The target is the flagellar protein FlgN from Legionella.

Target sequence: MAKNNTWYGLNLLPIYVEIVESQLEAAHAQLEKLQAAESQIEGIDPRTLMRLNKLYSSQKMDNWVFFDQCKQWRNSNPNTEQLRLIAYVEKNAAQLDLISRQILVLIESLQQKRRQEMADTGFDWLLKTFSGKSR

Starting nanobody, numbered sequentially along the chain: QVQLVESGGGLVQPGRSLRLSCAASGYSSGFWLMAWYRQAPGKQRELVASITYKGSTNYADSVKGRFTISRDNGKNTVYLQMNSLKPEDTAVYYCNVPLGNYWGQGTQVTVSS

Computed backbone of the complex, before any changes:
Amino acid sequence: MAKNNTWYGLNLLPIYVEIVESQLEAAHAQLEKLQAAESQIEGIDPRTLMRLNKLYSSQKMDNWVFFDQCKQWRNSNPNTEQLRLIAYVEKNAAQLDLISRQILVLIESLQQKRRQEMADTGFDWLLKTFSGKSR
Amino acid sequence: QVQLVESGGGLVQPGRSLRLSCAASGYSSGFWLMAWYRQAPGKQRELVASITYKGSTNYADSVKGRFTISRDNGKNTVYLQMNSLKPEDTAVYYCNVPLGNYWGQGTQVTVSS
């Protein structure tokens, strides 16, 4: 049930600011790429979609760590600037959660469209085979 | 599943150097931050160094100027170069991914004449 976590002191707060900013920046860029790919479904690599799904599923699963770490920091007698940075981390982690969920929904949609396109191509091949080549 | 495997520990004389390695495997967004901790007998586990995916580093005051953390993102491997080792550096050194709370099994470093 409860995880045996080692929580970090306020000295790591600037590092967590960098991490959440970097993860959010990467997530924004990834969402834009996936949205652009919606109009070019045949260029989408199914293995890439699978890898991205694993990555953003992991990120969604682990996002709680930002909030629990911030809770620990708030209980560590932070100064005013540290409180501002804690709130900044919480805000960006909330955005990261939302964008990660958007990415996962879009990946599923793209996977479904890719599967439909492959099935349609297979059906066309069968029609061509029956109409003249197999006999 | 994330797995962290440390290596490079050993027994060395004071003033000598060791290089620890931590190979990470599996899929995790947590690899954006990797860290080394150490725990001496009877002491609490303490942060030694951390490094972000972009290369930003942080060090405990007790090791600044002597230890260097680095990473190879292509290999998902983090290194700790430990120079000018002192008896007080004797500990089990752990690789850690704070996001997701992943830990290695640890590698013993003993600095003794």
């Amino acid at each position: 049930m409860a995880k045996n976590n080692t929580w970090y002191g306020l000295n790591l707060l600037p590092i967590y600011v960098e991490i959440v900013e970097s993860q959010l920046e990467a997530a924004h860029a990834q969402l834009e790429k996936l949205q652009a790919a919606e109009s070019q479904i045949e260029g989408i690599d199914p293995r890439t979609l699978m890898r991205l799904n694993k990555l953003y599923s992991s990120q969604k699963m682990d996002n709680w760590v930002f909030f629990d770490q911030c809770k620990q920091w708030r209980n560590s007698n932070p100064n005013t600037e540290q409180l501002r940075l804690i709130a900044y981390v919480e805000k960006n982690a909330a955005q990261l959660d939302l964008i990660s969920r958007q990415i996962l929904v879009l990946i599923e949609s793209l996977q479904q469209k890719r599967r439909q396109e492959m099935a349609d191509t297979g059906f066309d091949w069968l029609l061509k085979t029956f109409s003249g080549k197999s006999r | 599943q994330v797995q962290l495997v440390e290596s490079g520990g050993g027994l060395v004389q004071p003033g000598r150097s060791l290089r620890l390695s931590c190979a990470a495997s599996g899929y995790s967004s947590g690899f954006w931050l990797m860290a080394w901790y150490r725990q001496a007998p009877g002491k609490q586990r303490e942060l030694v160094a951390s490094i972000t995916y972009k290369g930003s580093t942080n060090y405990a005051d007790s090791v600044k100027g002597r230890f260097t953390i680095s990473r190879d993102n292509g290999k998902n491997t983090v290194y700790l170069q430990m120079n000018s080792l002192k008896p007080e550096d004797t500990a089990v050194y752990y690789c850690n991914v704070p996001l997701g709370n992943y830990w290695g099994q640890g590698t013993q470093v003993t600095v003794s004449s």

All structures and binding effects here come from computation, not measurement.

## Variant 1: S29L

The binder's S29, in CDR1, lies against target Q59 and hydrogen-bonds through its backbone to target Q23. With S29L, predicted binding deteriorates versus the reference (the best design so far, here the starting one). The variant has no reliable pose, so its contacts cannot be read. Leucine may be too bulky for this spot.

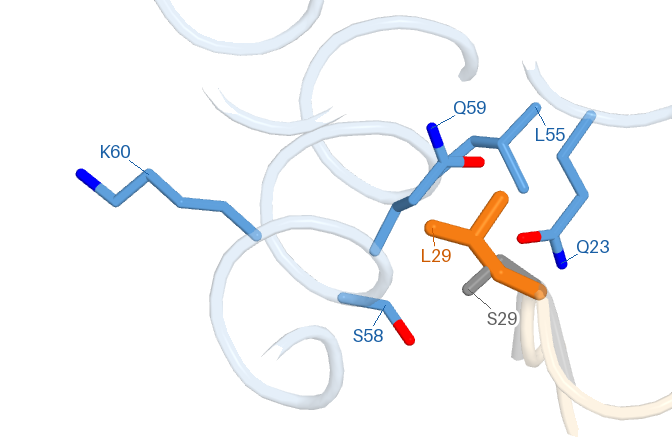
S29L, laid onto the reference pose, near target Q23, S58 and Q59, with the old side chain gray, the new one orange and target residues blue. These views use one predicted model apiece and draw its polar contacts as dashes; the text follows the consensus of the predictions, so the two can differ.

## Variant 2: L99A

In the binder's CDR3, L99 rests on a hydrophobic patch formed by target Y16, V65 and F66. The prediction is that L99A weakens binding. No dependable pose emerges. Alanine's lone methyl group probably leaves much of the patch uncovered.

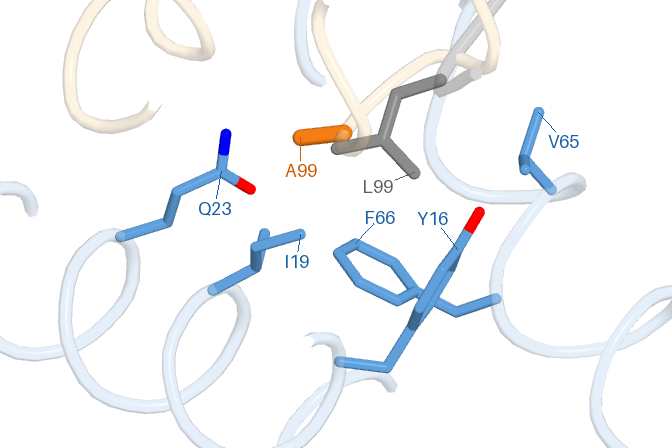
L99A with target Y16, V65 and F66.

## Variant 3: L33K

The binder's L33, in CDR1, sits against target I15 and I19. The modelled interface for L33K is likely worse than that of the reference, and the binder's placement becomes uncertain. Burying a charge against two isoleucines would strip it of water without offering a partner in return.

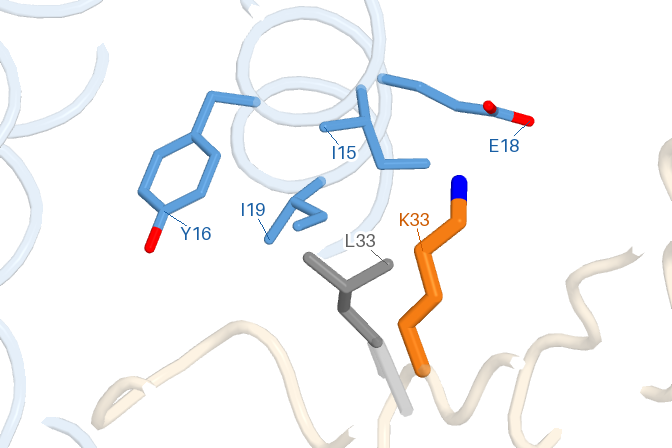
L33K with target I15, Y16, E18 and I19.

## Variant 4: K54Y

The binder's K54, in CDR2, forms a salt bridge with target E25. The K54Y variant is predicted to bind worse. It does not dock convincingly, plausibly because a neutral tyrosine cannot replace the charge pairing.

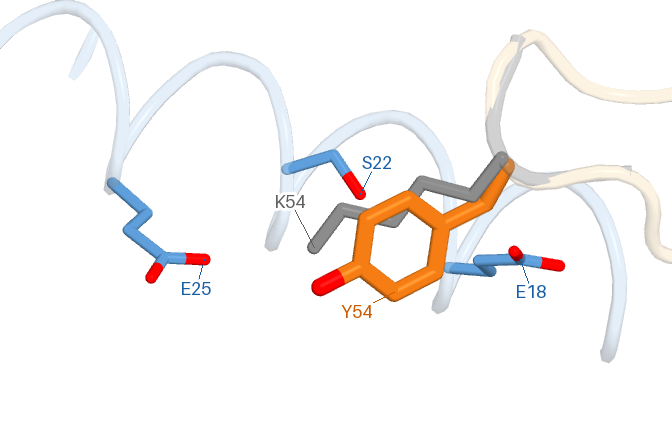
K54Y, laid onto the reference pose, near target E18, S22 and E25.

## Variant 5: T52D

Also in CDR2, the binder's T52 touches target I15, E18 and I19 and hydrogen-bonds to that glutamate. With T52D, computed binding falls below the reference, and the pose is unresolved. Threonine offers a methyl for the isoleucines and a hydroxyl for the glutamate. Aspartate offers neither and probably repels target E18.

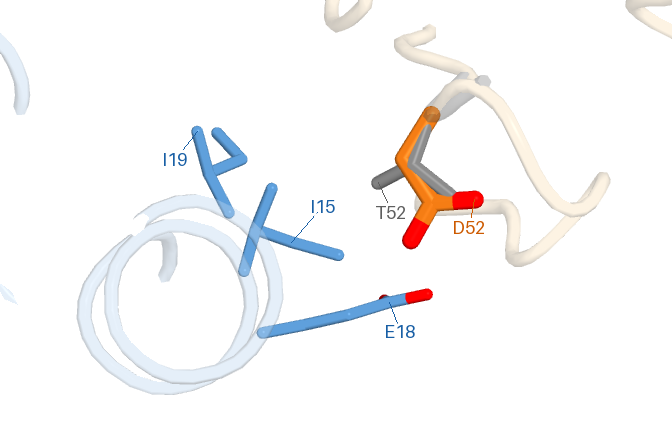
T52D, laid onto the reference pose, near target I15, E18 and I19.

## Variant 6: Y27L

The binder's Y27, in CDR1, leans on the target's K54. Y27L is expected to weaken binding. With no trustworthy pose, the cause is unclear, though leucine may lack the reach or polar tip to suit this spot.

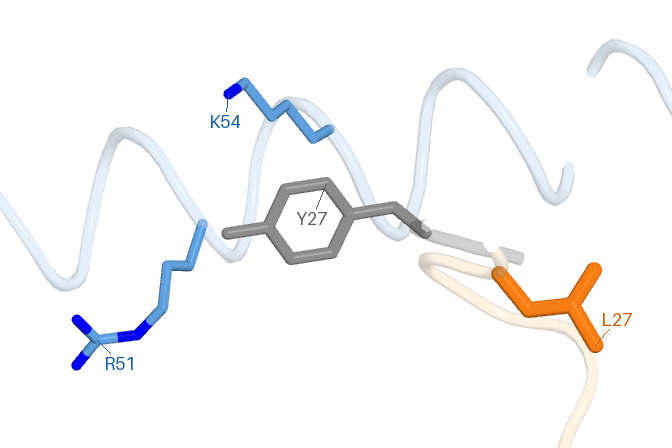
Y27L with target R51 and K54.

## Variant 7: Y53K

The binder's Y53, in CDR2, makes no lasting contact with the target. The modelled interface for Y53K is likely better than that of the reference, so this variant takes its place.

The lysine makes no lasting contact either. Elsewhere, binder Y102 gains a hydrogen bond to target D62, while binder W32 loses touch with target A26. Local contacts do not explain the gain, which may come indirectly from loop shape or from added positive charge near an acidic stretch of the target.

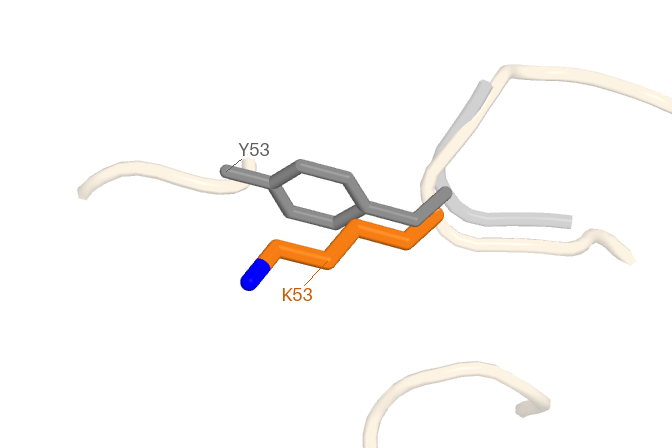
Y53K, with no target residue close enough to be drawn.

## Variant 8: W32Y

In the new reference, the binder's W32 in CDR1 covers target I19, S22 and Q23. The W32Y variant is predicted to bind far worse and has no well-defined pose. Both residues are aromatic, but tyrosine's single ring probably cannot cover this stretch of helix as tryptophan's two rings do.

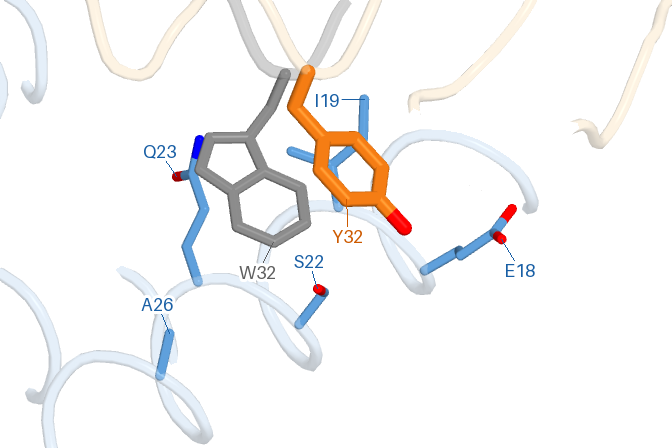
W32Y with target I19, S22, Q23 and A26.

## Variant 9: L99Y

The binder's L99 now contacts target I19 as well as Y16, V65 and F66. With L99Y, predicted binding deteriorates sharply versus the reference, and no credible pose is found. Tyrosine supplies the bulk that alanine lacked, but its hydroxyl may be hard to accommodate in this largely nonpolar site.

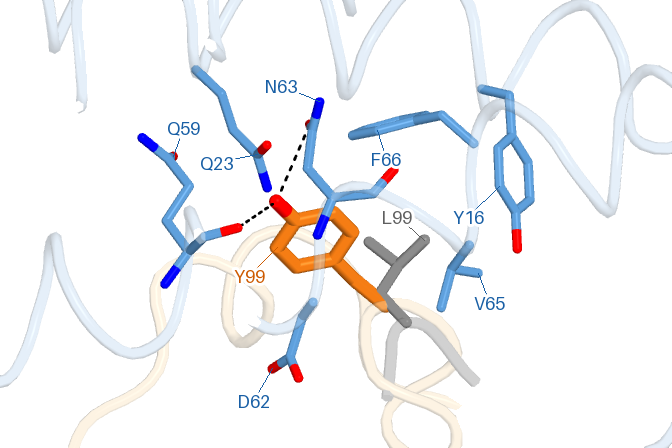
L99Y with target Y16, D62, V65 and F66.

## Variant 10: S56F

The binder's S56, in CDR2, hydrogen-bonds to target E18. The prediction is that S56F weakens binding greatly. The complex cannot be modelled with confidence. Phenylalanine cannot make the hydrogen bond, and its ring probably crowds a carboxylate that prefers polar company.

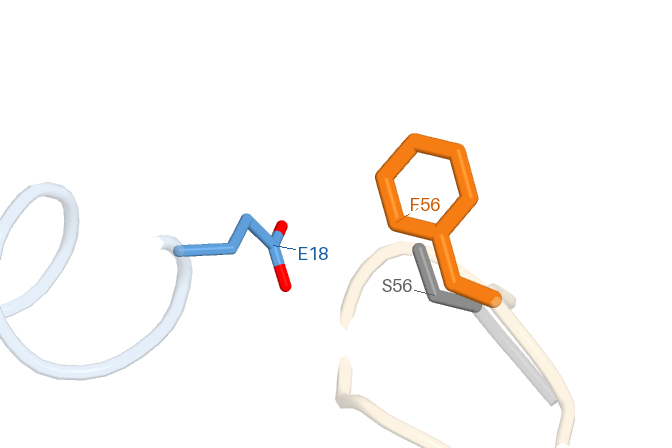
S56F with target E18.

## Variant 11: L33D

In this reference, the binder's L33 nestles among target Y8, I15, Y16 and I19. The modelled interface for L33D is likely far worse than that of the reference, again without a reliable pose. Since charges of both signs fare poorly here, the site seems to need a nonpolar side chain.

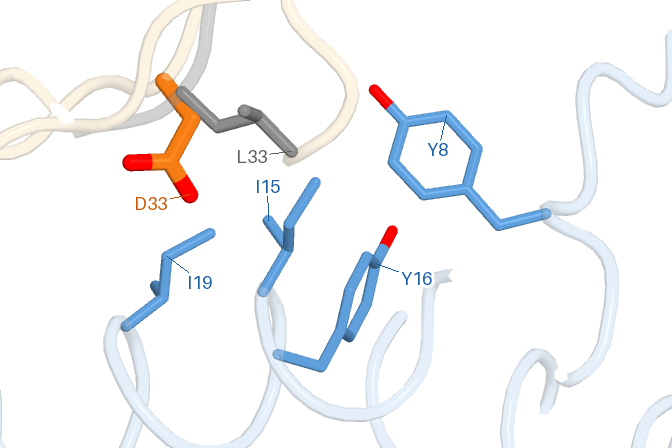
L33D, laid onto the reference pose, near target Y8, I15, Y16 and I19.

## Variant 12: L99F

This mutation returns to the binder's L99 and its contacts with target Y16, I19, V65 and F66. The L99F variant is predicted to bind better and becomes the reference, carrying Y53K with it.

The ring lies against target I19, V65 and F66, and binder T52 gains a contact with target I15. In CDR1, binder Y27 loses its contact with target K54, and binder S29 loses backbone hydrogen bonds to target Q23 and S58. A fuller nonpolar fit probably outweighs these losses. Phenylalanine differs from tyrosine only by the hydroxyl, which points to that group as the trouble with L99Y.

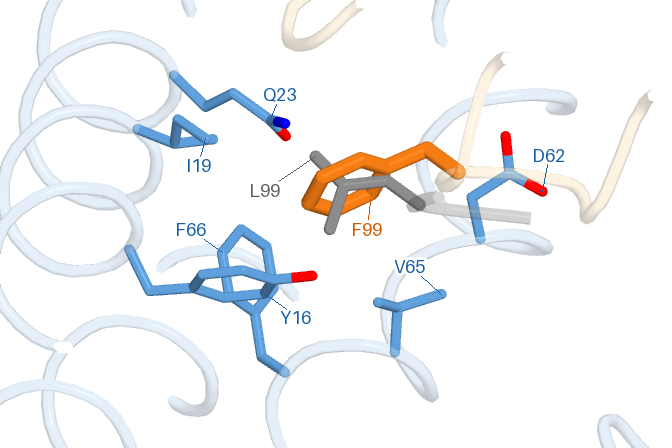
L99F with target Y16, I19, V65 and F66.

## Variant 13: S56R

The binder's S56 still has its hydrogen bond to target E18. With S56R, computed binding drops below the reference.

Yet the arginine forms a salt bridge with target E18 and also touches target P14 and I15, so the contacts alone do not explain the loss. Ordering a long, flexible side chain and removing its water may cost more than the bridge returns. Together with S56F, this suggests that the position prefers a small polar residue.

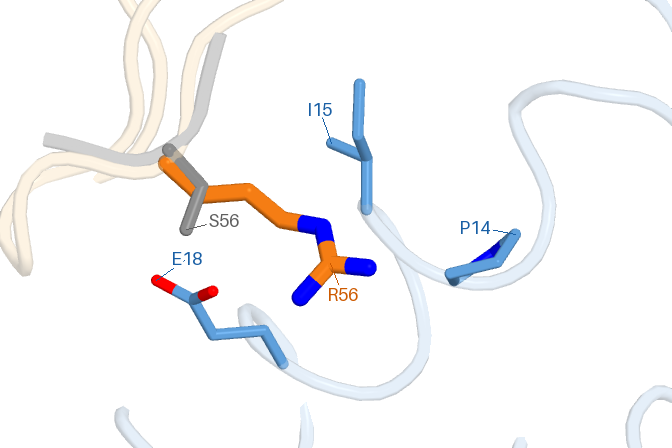
S56R with target P14, I15 and E18.

## Variant 14: N58Y

The binder's N58, in CDR2, rests against L12 in a loop of the target. N58Y is expected to strengthen binding, and it joins Y53K and L99F in the reference.

The tyrosine touches the same leucine and gains no new partner. The likely benefit is a better match, since an aromatic face suits a hydrocarbon side chain more than a polar amide does.

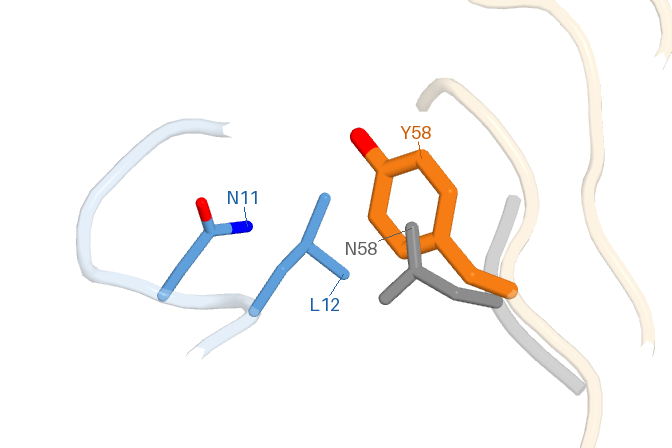
N58Y with target N11 and L12.

## Variant 15: S29L

In the current reference, the binder's S29 only grazes target L55, S58, Q59 and D62. In this setting, the modelled interface for S29L is likely far worse than that of the reference.

The leucine contacts target L55, Y56 and Q59, and its backbone hydrogen-bonds to target Q23. Binder N101 also gains a hydrogen bond to target N5. These additions do not account for the outcome. Leucine has now fared worse here in two backgrounds, perhaps because making room for it strains CDR1 or shifts the binder.

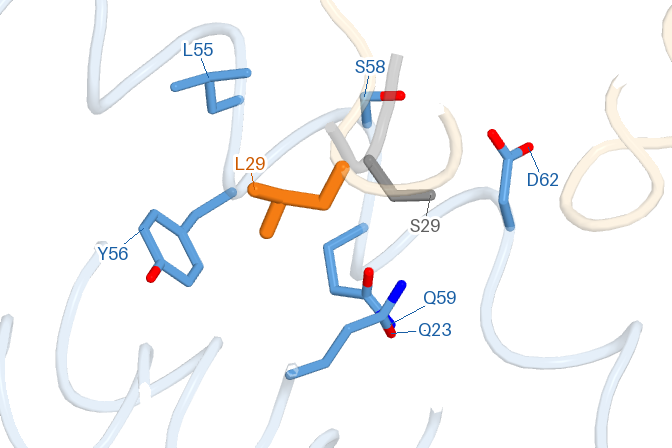
S29L with target Q23, L55, Y56 and Q59.

## Variant 16: Y27R

The binder's Y27 is back against the target's K54 in this reference. The Y27R variant is predicted to bind about equally well, and the reference keeps its tyrosine.

The arginine puts a like charge near that lysine, while binder S29 gains a backbone hydrogen bond to target Q59 and a hydrogen bond to target D62. These effects may cancel. The ring itself seems dispensable, although the earlier loss with leucine hints that length or a polar tip matters.

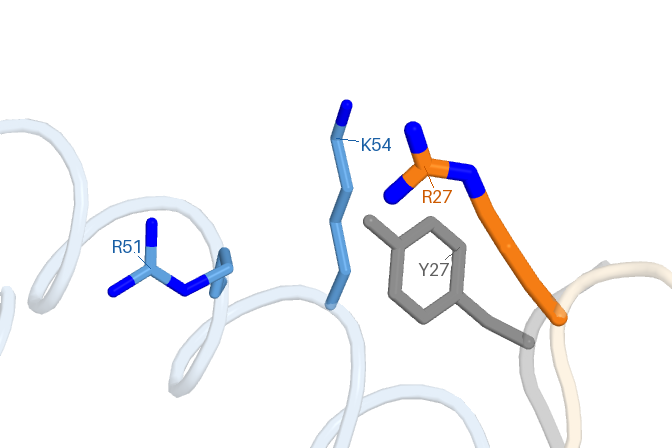
Y27R with target R51 and K54.

## Variant 17: S50N

The binder's S50, in CDR2, is only just in reach of target Y8. With S50N, predicted binding improves over the reference, and the mutation is kept.

The asparagine hydrogen-bonds to target Y8. Its slightly longer side chain probably closes a gap that serine could not, turning a marginal contact into a specific one.

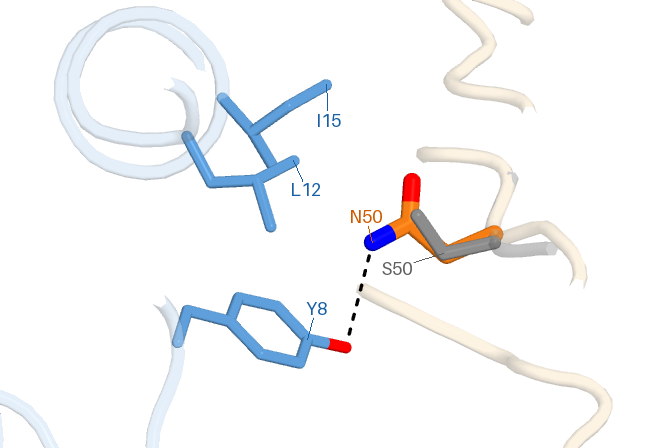
S50N with target Y8, L12 and I15.

## What the target wants

The best design overall combines S50N, Y53K, N58Y and L99F. It is predicted to bind far better than the starting nanobody, and its interface is modelled with confidence.

Final sequence: QVQLVESGGGLVQPGRSLRLSCAASGYSSGFWLMAWYRQAPGKQRELVANITKKGSTYYADSVKGRFTISRDNGKNTVYLQMNSLKPEDTAVYYCNVPFGNYWGQGTQVTVSS

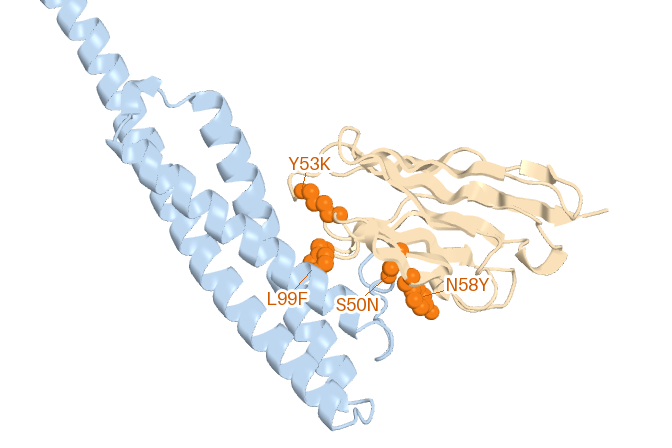
The whole final complex, with the target pale blue, the binder pale orange and the side chains that differ from the start as orange spheres.

The predictions favor a hydrophobic core. Binder position 99 does best with phenylalanine, which in the final model meets target Y16, I19, V65 and F66. Binder L33 covers target Y8, I15 and I19, and binder W32 spreads over target S22, Q23 and A26 while hydrogen-bonding to target Q59. To one side, a tyrosine at binder position 58 suits target L12.

Around this core, they favor well-placed polar groups in CDR2. The binder's short T52 and S56 hydrogen-bond to target E18, its K54 pairs with target E25, and its N50 reaches target Y8. Lysine is also preferred to tyrosine at binder position 53, though no direct contact explains why.

On the binder, the predictions argue against a charge at 33, an acid at 52, a smaller ring at 32, alanine or tyrosine at 99, bulk at 56, loss of the positive charge at 54, and leucine at 27 or 29. Extra contacts alone are a poor guide: what the models favor is a side chain whose size and polarity match the surface it faces.